# Reading the interface of a minibinder for a DUF1273 protein

A phenylalanine sits on a strand of our target, a DUF1273 domain-containing protein from Bacillota. With nearby isoleucines and a leucine, it forms an oily patch bordered by acidic side chains. Our binder is a 77-residue miniprotein. Every structure and outcome here is a computed prediction, untested at the bench.

Target sequence: MRMIVTFCGHSKIYETCEISKWLDIILPSLIEGGAATFYLGGYGDFDSLAAAAVRRQKATYPSIEAVLVLAYLNRDADLSRYDSTTYPPLENVPPRYAIVRRNEWMVQESDVVISGVTHGWGGAAKTLDFAKRKQKIIFQFPMQINKK

Starting binder: NAKEFAKQLKQLLLKMYKNNAPLPDKIFVRLFKLAFGIEVGPDDESTDDLSPEEKKYFKEAKKFFEKLKKLQKKRNQ

Modelled complex:
């Protein structure tokens, strides 16, 4: 049996160093607790930080799997950062909603959601709200105030 | 929301147990701090930075973790 972890965060991130350090702590902790499959969206800053963090962990944990979850069957994306791809059952979803439904599928299939959502607007915030409604286990990046 | 964080940590620990995953002592402090949104360092095992309220939840969660470890050991023998 394997635990599935997914990521939810904003397309533009300013706290890149802080989030990368946090990911480097949470990922090995989850992997040592049985996490084996990581679903990645491949869009925007948080997804890039997450993909890089998962790749860093493969040196220590070579059996983990980074899976790019496609919203479209367009194969132009750089796949070198991932072990495999998967496409959710989106055939009846209008194209303008494909990313939203892909994000919901990732949450629904996962056991744990790692959140880099820092404000209440945008698609990532809506995806986090969906995860809360589905009562998923959520690890939230801690906001820091007045930190230098 | 410490009560919600404690619920989520308990769910994670139970899922690790059900998956027959390792339950190493060394990661419990980090998992607790991560679940409660507390700053955590690599290989962190210290509880000195926990508030009195957080220490109450820590003690409760640790007892639950220890119960799961005992059940896992018995199941694997």
């Amino acid at each position: 049996m394997r635990m599935i972890v997914t990521f939810c965060g904003h397309s533009k991130i300013y706290e890149t160093c802080e989030i990368s350090k946090w990911l480097d702590i949470i990922l090995p902790s989850l992997i040592e607790g049985g996490a084996a499959t990581f679903y990645l969206g491949g869009y925007g800053d948080f997804d890039s930080l997450a993909a890089a963090a998962v790749r860093r962990q493969k040196a220590t944990y070579p059996s983990i799997e980074a899976v790019l979850v496609l919203a479209y069957l367009n194969r132009d994306a750089d796949l070198s950062r991932y072990d495999s791809t998967t496409y959710p059952p989106l055939e009846n979803v209008p194209p303008r909603y494909a990313i939203v439904r892909r994000n919901e599928w990732m949450v629904q299939e996962s056991d744990v959601v790692i959140s880099g959502v820092t404000h209440g607007w945008g698609g990532a915030a809506k995806t986090l709200d969906f995860a809360k409604r589905k009562q998923k286990i959520i690890f939230q990046f801690p906001m820091q105030i007045n930190k230098k | 929301n410490a009560k919600e964080f404690a619920k989520q940590l308990k769910q994670l620990l139970l899922k690790m147990y059900k998956n027959n995953a390792p339950l190493p002592d060394k990661i419990f402090v980090r998992l607790f701090k991560l679940a409660f949104g507390i700053e955590v360092g690599p290989d962190d095992e210290s509880t000195d930075d926990l508030s009195p309220e957080e220490k109450k939840y820590f003690k409760e969660a640790k007892k639950f973790f220890e119960k799961l470890k005992k059940l896992q050991k018995k199941r694997n023998q």

On the binder's first helix, Leu12 rests against target Met3, Leu30, Ile137 and that phenylalanine, Phe139. Binder Gln8 hydrogen-bonds to the backbone of target Ile138, and binder Lys15 pairs with target Asp111. From the second helix, binder Leu34 covers target Ile25, Ile26 and Phe139.

All edits are to the binder. Each variant is built from and compared with the baseline, the best design so far.

## p.Leu12Ser, p.Arg30Ala and p.Leu31Lys

True or false: these edits weaken predicted binding?

Prediction: True, greatly, so the starting design remains the baseline.

Serine shrinks the central Leu12 to a small polar group, alanine cannot keep Arg30's salt bridge to target Glu32, and lysine puts a charge where Leu31 meets target Ser29. No reliable bound arrangement emerges, and any of these could be responsible.

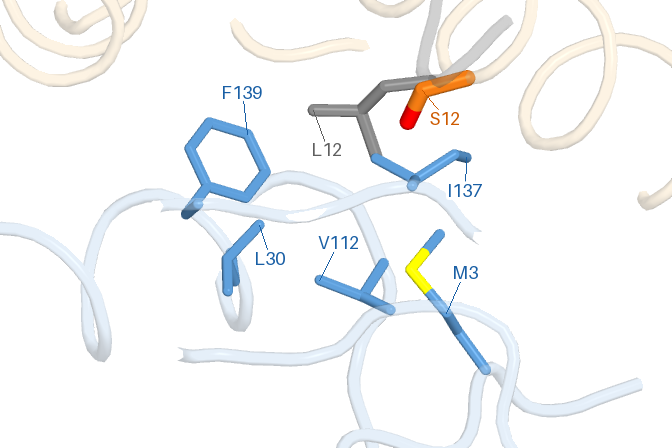
The p.Leu12Ser edit overlaid on the baseline pose, with the old side chain gray, the new one orange, and target Met3, Leu30, Ile137 and Phe139 blue. These views use one predicted model apiece and draw its polar contacts as dashes; only those that persist from model to model count as bonds in the text.

## p.Gln8Tyr and p.Lys26Thr

Which word fits this variant's predicted binding: stronger or weaker?

Prediction: Weaker, by a wide margin. The baseline stays.

Binder Lys26 only grazes target Glu32, so suspicion falls on position 8, where a bulky tyrosine may fail to reproduce glutamine's hydrogen bond to the target backbone. Without a trustworthy pose, that remains an inference.

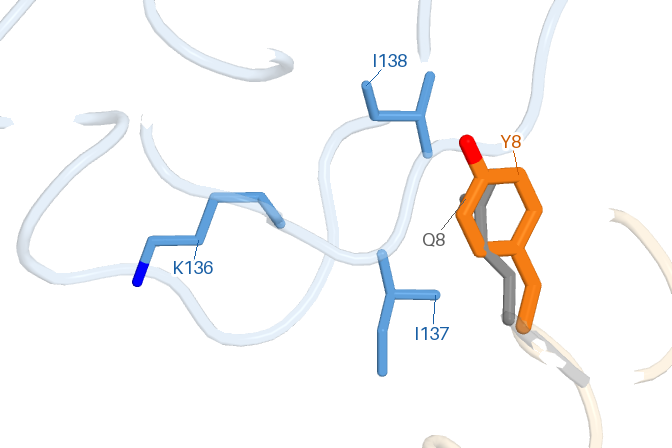
The p.Gln8Tyr edit beside target Lys136, Ile137 and Ile138.

## p.Gln8Tyr, p.Pro22Gln and p.Lys26Tyr

Do these edits sacrifice predicted binding strength?

Prediction: Yes, a great deal, and none is kept.

Binder Pro22, in a loop, and Lys26 scarcely reach the target. Again the complex cannot be placed with confidence. The recurring Tyr8 strengthens our suspicion, although it is not tested alone.

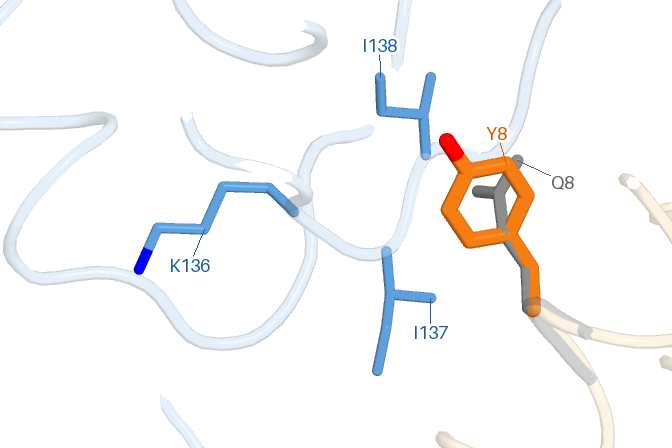
The p.Gln8Tyr edit overlaid on the baseline pose near target Lys136, Ile137 and Ile138.

## p.Leu31Val and p.Leu34Phe

How does this variant compare with the baseline in predicted affinity?

Prediction: It falls far short and is set aside.

Both second-helix positions stay hydrophobic, yet no dependable pose results. Shape may matter: valine is shorter and less comfortable in a helix, while phenylalanine could crowd target Ile25, Ile26 and Phe139.

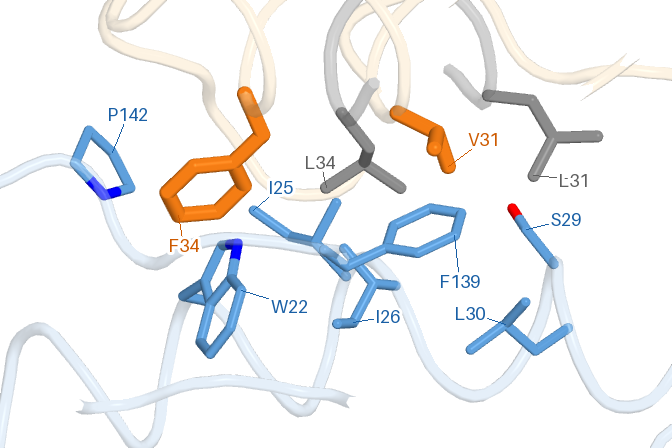
The p.Leu31Val and p.Leu34Phe edits among target Ile25, Ile26, Ser29 and Phe139.

## p.Glu4Asp, p.Met16Phe and p.Ile27Gln

True or false: this trio is predicted to make a weaker binder?

Prediction: False, it makes a stronger one. All three edits enter the baseline.

On the first helix, binder Met16 lies against target Gly33, whereas Phe16 also reaches Met3 and Leu30, plausibly covering more oily surface with its ring. On the second helix, Gln27 trades isoleucine's contact with target Glu32 for hydrogen bonds to target Ser29. Position 4 makes no lasting contact either way.

Among other shifts, binder Asn19 gains a hydrogen bond to the backbone of target Met1, while binder Arg30 loses its bond to Ser29. No single edit can claim the gain.

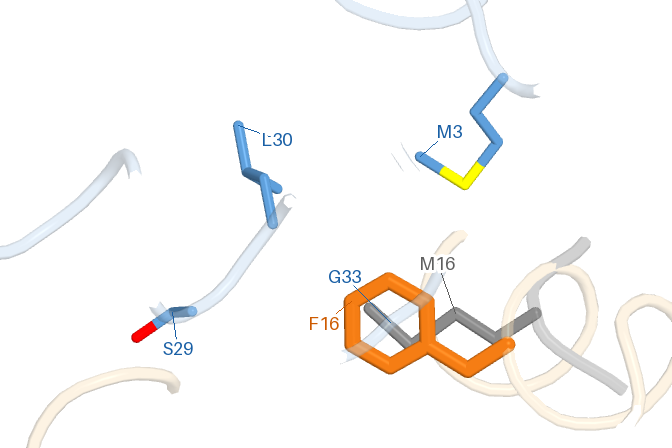
The p.Met16Phe edit with target Met3, Ser29, Leu30 and Gly33.

## p.Gln8Val, p.Gln27His and p.Leu31His

Stronger or weaker: which would you pick for the modelled binding?

Prediction: Much weaker. We keep the baseline.

Valine's side chain cannot hydrogen-bond to target Ile138. The histidines may also disturb Gln27's bonds to target Ser29 and Leu31's contact with target Phe139, but the pose is too uncertain to tell.

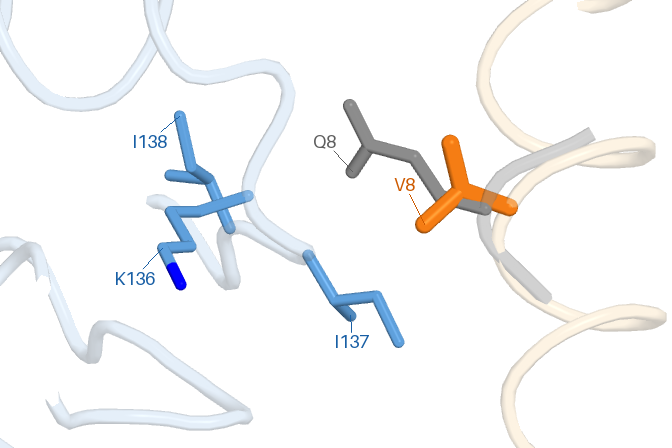
The p.Gln8Val edit overlaid on the baseline pose beside target Lys136, Ile137 and Ile138.

## p.Leu34Gln and p.Val40Thr

Does this pair give up computed binding strength?

Prediction: Yes, heavily, so both edits are dropped.

In the baseline, binder Leu34 nestles among target Trp22, Ile25, Ile26 and Phe139, and the binder's loop residue Val40 also touches Ile25. Polar groups are costly to bury on such a surface, which may explain why no convincing complex appears.

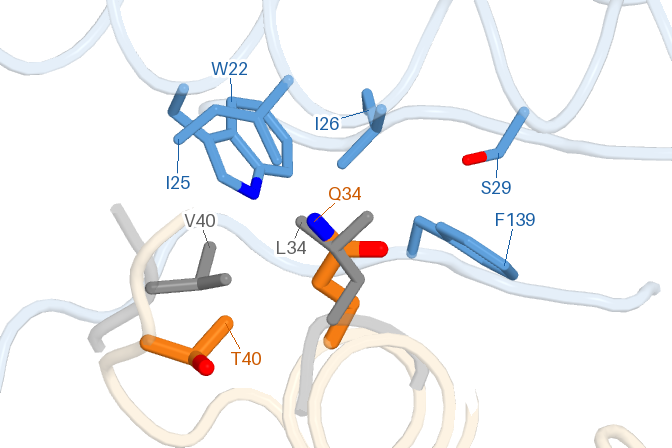
The p.Leu34Gln and p.Val40Thr edits near target Trp22, Ile25, Ile26 and Phe139.

## p.Gln11Arg and p.Phe16Met

Take a moment: where does this variant's predicted affinity stand against the baseline?

Prediction: Far below it. The baseline holds.

Restoring methionine removes the ring that reaches target Met3 and Leu30, while arginine adds charge where binder Gln11 leans on target Ile137. The binder's placement becomes uncertain. Since the starting design docks with Met16, the arginine may share the blame.

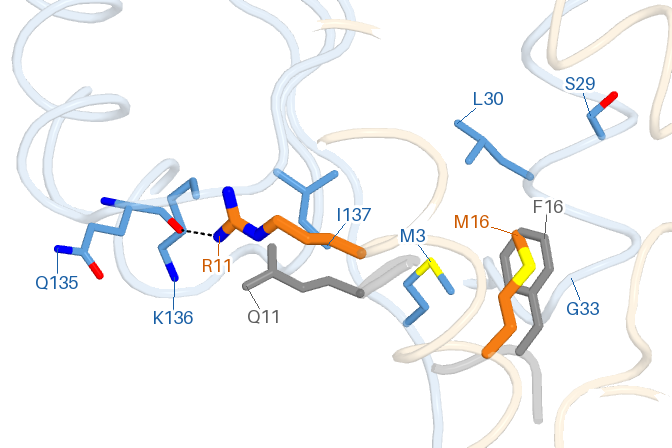
The p.Gln11Arg and p.Phe16Met edits with target Met3, Leu30, Gly33 and Ile137.

## p.Asn19Asp and p.Gly37Asp

True or false: these aspartates weaken the modelled binding?

Prediction: True, severely. Neither is carried forward.

Binder Asn19 bonds to the backbone of target Met1, and aspartate, though similar in shape, lacks its hydrogen-bond donor. Binder Gly37 just brushes target Gln140 and Pro142, but its loop may need glycine's flexibility. There is no credible pose to separate these explanations.

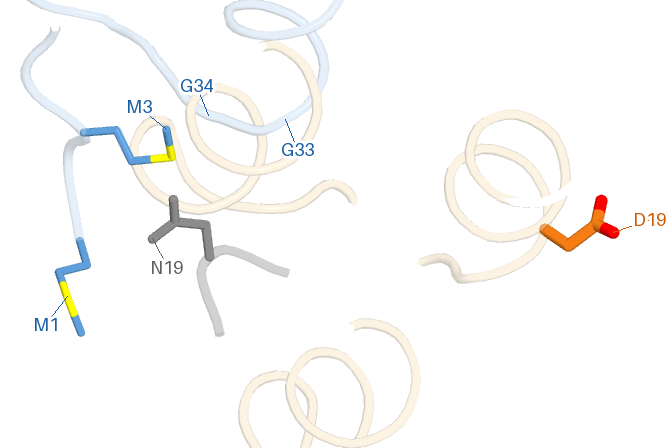
The p.Asn19Asp edit overlaid on the baseline pose near target Met1, Met3, Gly33 and Gly34.

## p.Gln11Ile and p.Leu34Ile

Pick the word for this variant's expected binding: stronger or weaker?

Prediction: Far weaker, leaving the baseline unchanged.

Isoleucine looks reasonable at both sites, facing target Ile137 from position 11 and target Ile25 from position 34. Its branch near the backbone might strain the helices or spoil the fit, but no reliable contacts are available to explain the loss.

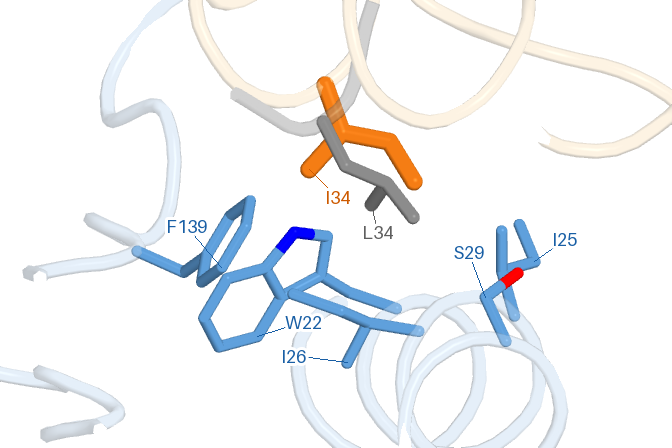
The p.Leu34Ile edit among target Trp22, Ile25, Ile26 and Phe139.

## p.Phe16Val and p.Asn19Val

Do these valines cost predicted binding strength?

Prediction: Yes, the cost is large, and both are discarded.

Valine probably cannot span Phe16's reach to target Met3 and Leu30, and it has no amide to replace Asn19's bond to target Met1. The modelled binder finds no well-defined position.

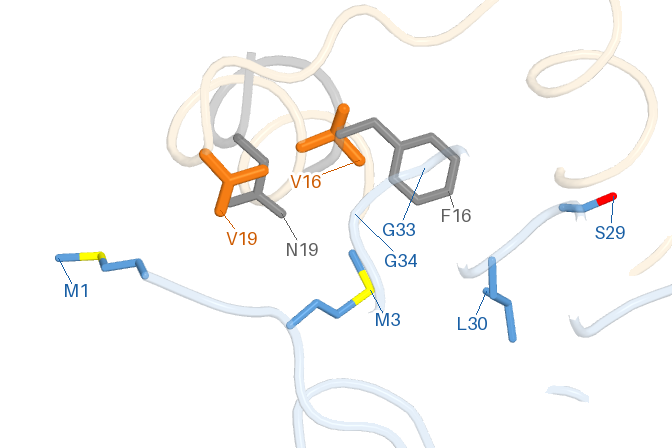
The p.Phe16Val and p.Asn19Val edits with target Met1, Met3, Leu30 and Gly33.

## p.Lys15Phe and p.Val40Ile

How would you rate this variant's computed affinity beside the baseline's?

Prediction: It trails badly. The baseline stands.

Binder Lys15 lies along target Ile137 and forms a salt bridge with target Asp111. Phenylalanine cannot supply that charge, and isoleucine at position 40 adds bulk against target Ile25. The missing charge seems the likelier cause, though the pose is unresolved.

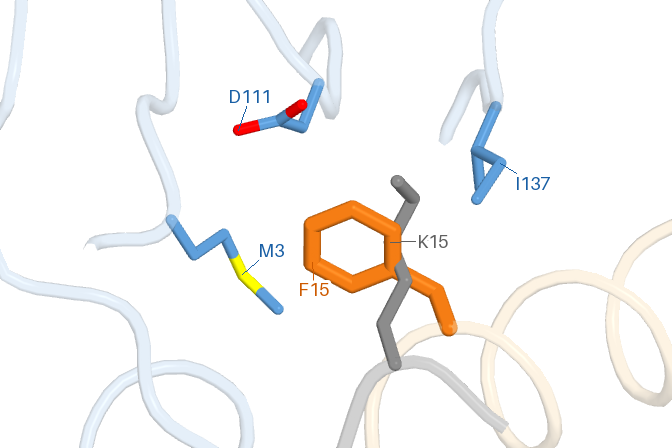
The p.Lys15Phe edit beside target Met3, Asp111 and Ile137.

## p.Pro22Gln and p.Ala35Met

True or false: this pair lowers predicted affinity?

Prediction: False, affinity rises. Both edits join the baseline.

On the second helix, binder Ala35 hardly reaches target Phe139, whereas the longer, flexible methionine settles against its ring. In the binder's loops, Gln22 makes no steady contact where proline skims target Glu32, and Pro42 lets go of target Ile25. The added hydrophobic packing is an attractive explanation, but a change in the loop could contribute too.

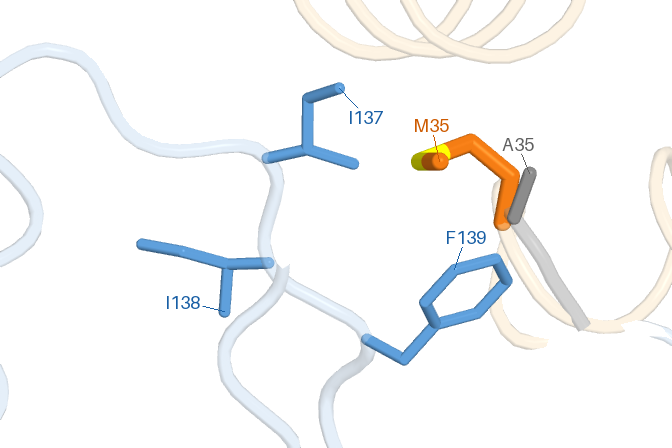
The p.Ala35Met edit with target Ile137, Ile138 and Phe139.

## p.Leu34Lys and p.Met35Ile

Is stronger or weaker the word for the predicted binding here?

Prediction: Weaker, so neither edit is retained.

The binder adopts a different pose. Both positions leave target Phe139 for target Met1, and Lys34 forms a salt bridge with target Asp111. The oily patch plausibly disfavors a charge, and the new pairing apparently does not repay the lost packing.

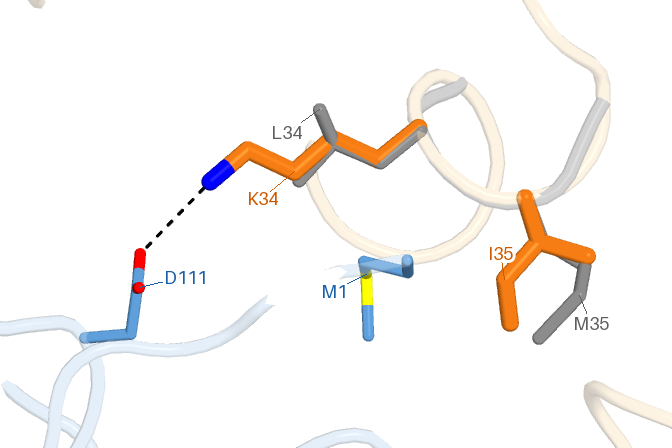
The p.Leu34Lys and p.Met35Ile edits near target Met1 and Asp111, with the baseline binder overlaid on the new pose.

## p.Gln27Tyr and p.Met35Tyr

Do these tyrosines sacrifice modelled binding strength?

Prediction: Yes, a lot of it. We stay with the baseline.

Binder Gln27 only skirts the target in this baseline, while Tyr27 lies against target Pro28, Ser29 and Glu32. Tyr35 still meets target Phe139. However, binder Gln8, Gln11 and Leu12 lose their respective contacts with target Ile138, Ile137 and Leu30. Bulk on the second helix may lever the first out of place.

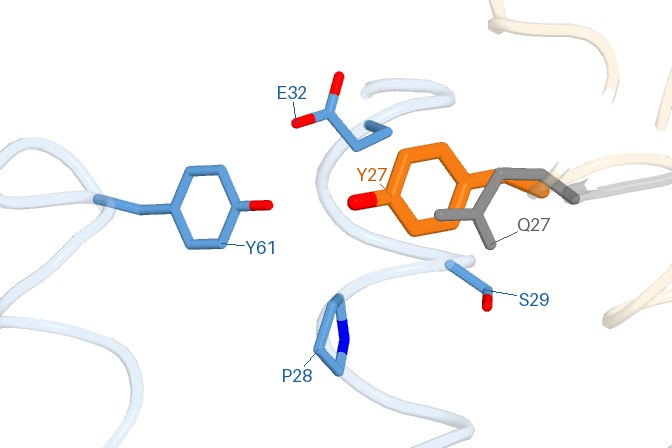
The p.Gln27Tyr edit with target Pro28, Ser29, Glu32 and Tyr61.

## p.Gln8Met and p.Asn19Ile

Think it over: how does this variant's expected affinity compare with the baseline's?

Prediction: It is far lower, and the edits are left behind.

Binder Met8 touches target Ile137 and Ile138, and binder Ile19 touches target Gly34. Gone are the amides' hydrogen bonds to the target backbone at Ile138, Met1 and Gly33. Binder Leu12 and Phe16 also slip off target Leu30, despite new contacts elsewhere. Those directional bonds may align the first helix in a way greasy contacts cannot.

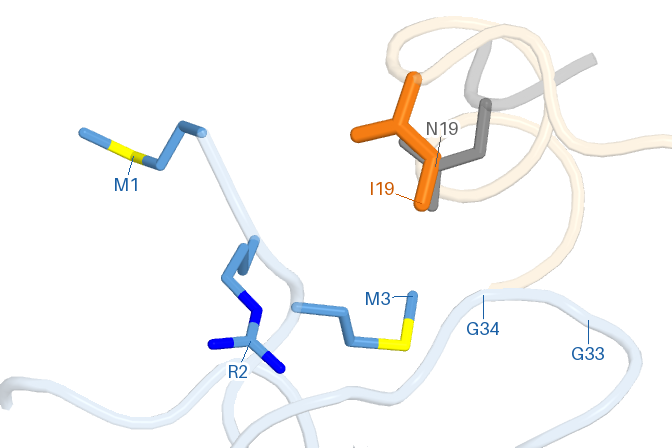
The p.Asn19Ile edit near target Met1, Arg2, Gly33 and Gly34.

## p.Lys15Phe and p.Asn19Glu

True or false: these edits make the predicted binding weaker?

Prediction: True, far weaker. The baseline is retained.

Phenylalanine again removes the charged partner of target Asp111, while glutamate replaces Asn19's backbone-binding amide with a longer, acidic group. Either could explain the lack of a dependable pose.

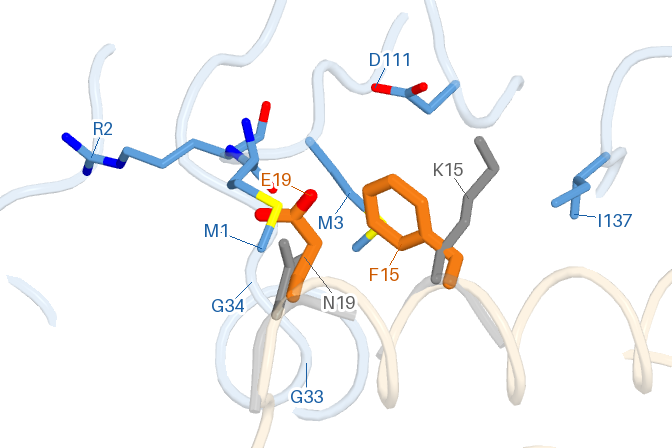
The p.Lys15Phe and p.Asn19Glu edits overlaid on the baseline pose with target Met1, Gly33, Asp111 and Ile137.

## What does this target want?

The best design carries p.Glu4Asp, p.Met16Phe, p.Pro22Gln, p.Ile27Gln and p.Ala35Met. It is predicted to bind far better than the start, with a confidently modelled interface.

Final binder: NAKDFAKQLKQLLLKFYKNNAQLPDKQFVRLFKLMFGIEVGPDDESTDDLSPEEKKYFKEAKKFFEKLKKLQKKRNQ

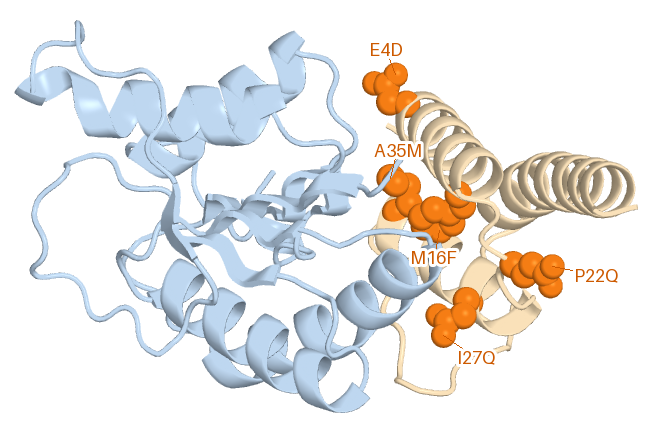
The whole final complex, with the target pale blue, the binder pale orange and side chains that differ from the start as orange spheres.

The predictions favor a closely fitted hydrophobic center. On the binder's first helix, that means Leu12 against target Leu30, Ile137 and Phe139, and an aromatic Phe16 over target Met3, Leu30 and Gly33. On the second, Leu31, Leu34 and a flexible Met35 gather around target Phe139, while Leu34 and the loop's Val40 cover target Ile25.

Around that center, they favor specific polar partners: binder Gln8 and Asn19 offer amides to the target backbone, Gln11 rests on target Ile137, and Lys15 offers a positive charge to target Asp111. Binder positions 4, 22 and 27 make little or no final contact, so their value is uncertain.

Because edits always come in groups, the warnings are inferences. The predictions disfavor polar or charged groups in the center, reshaping Leu34, placing tyrosines at both 27 and 35, and giving up the amides or the salt bridge. Extra packing appears to help when those polar anchors stay in place.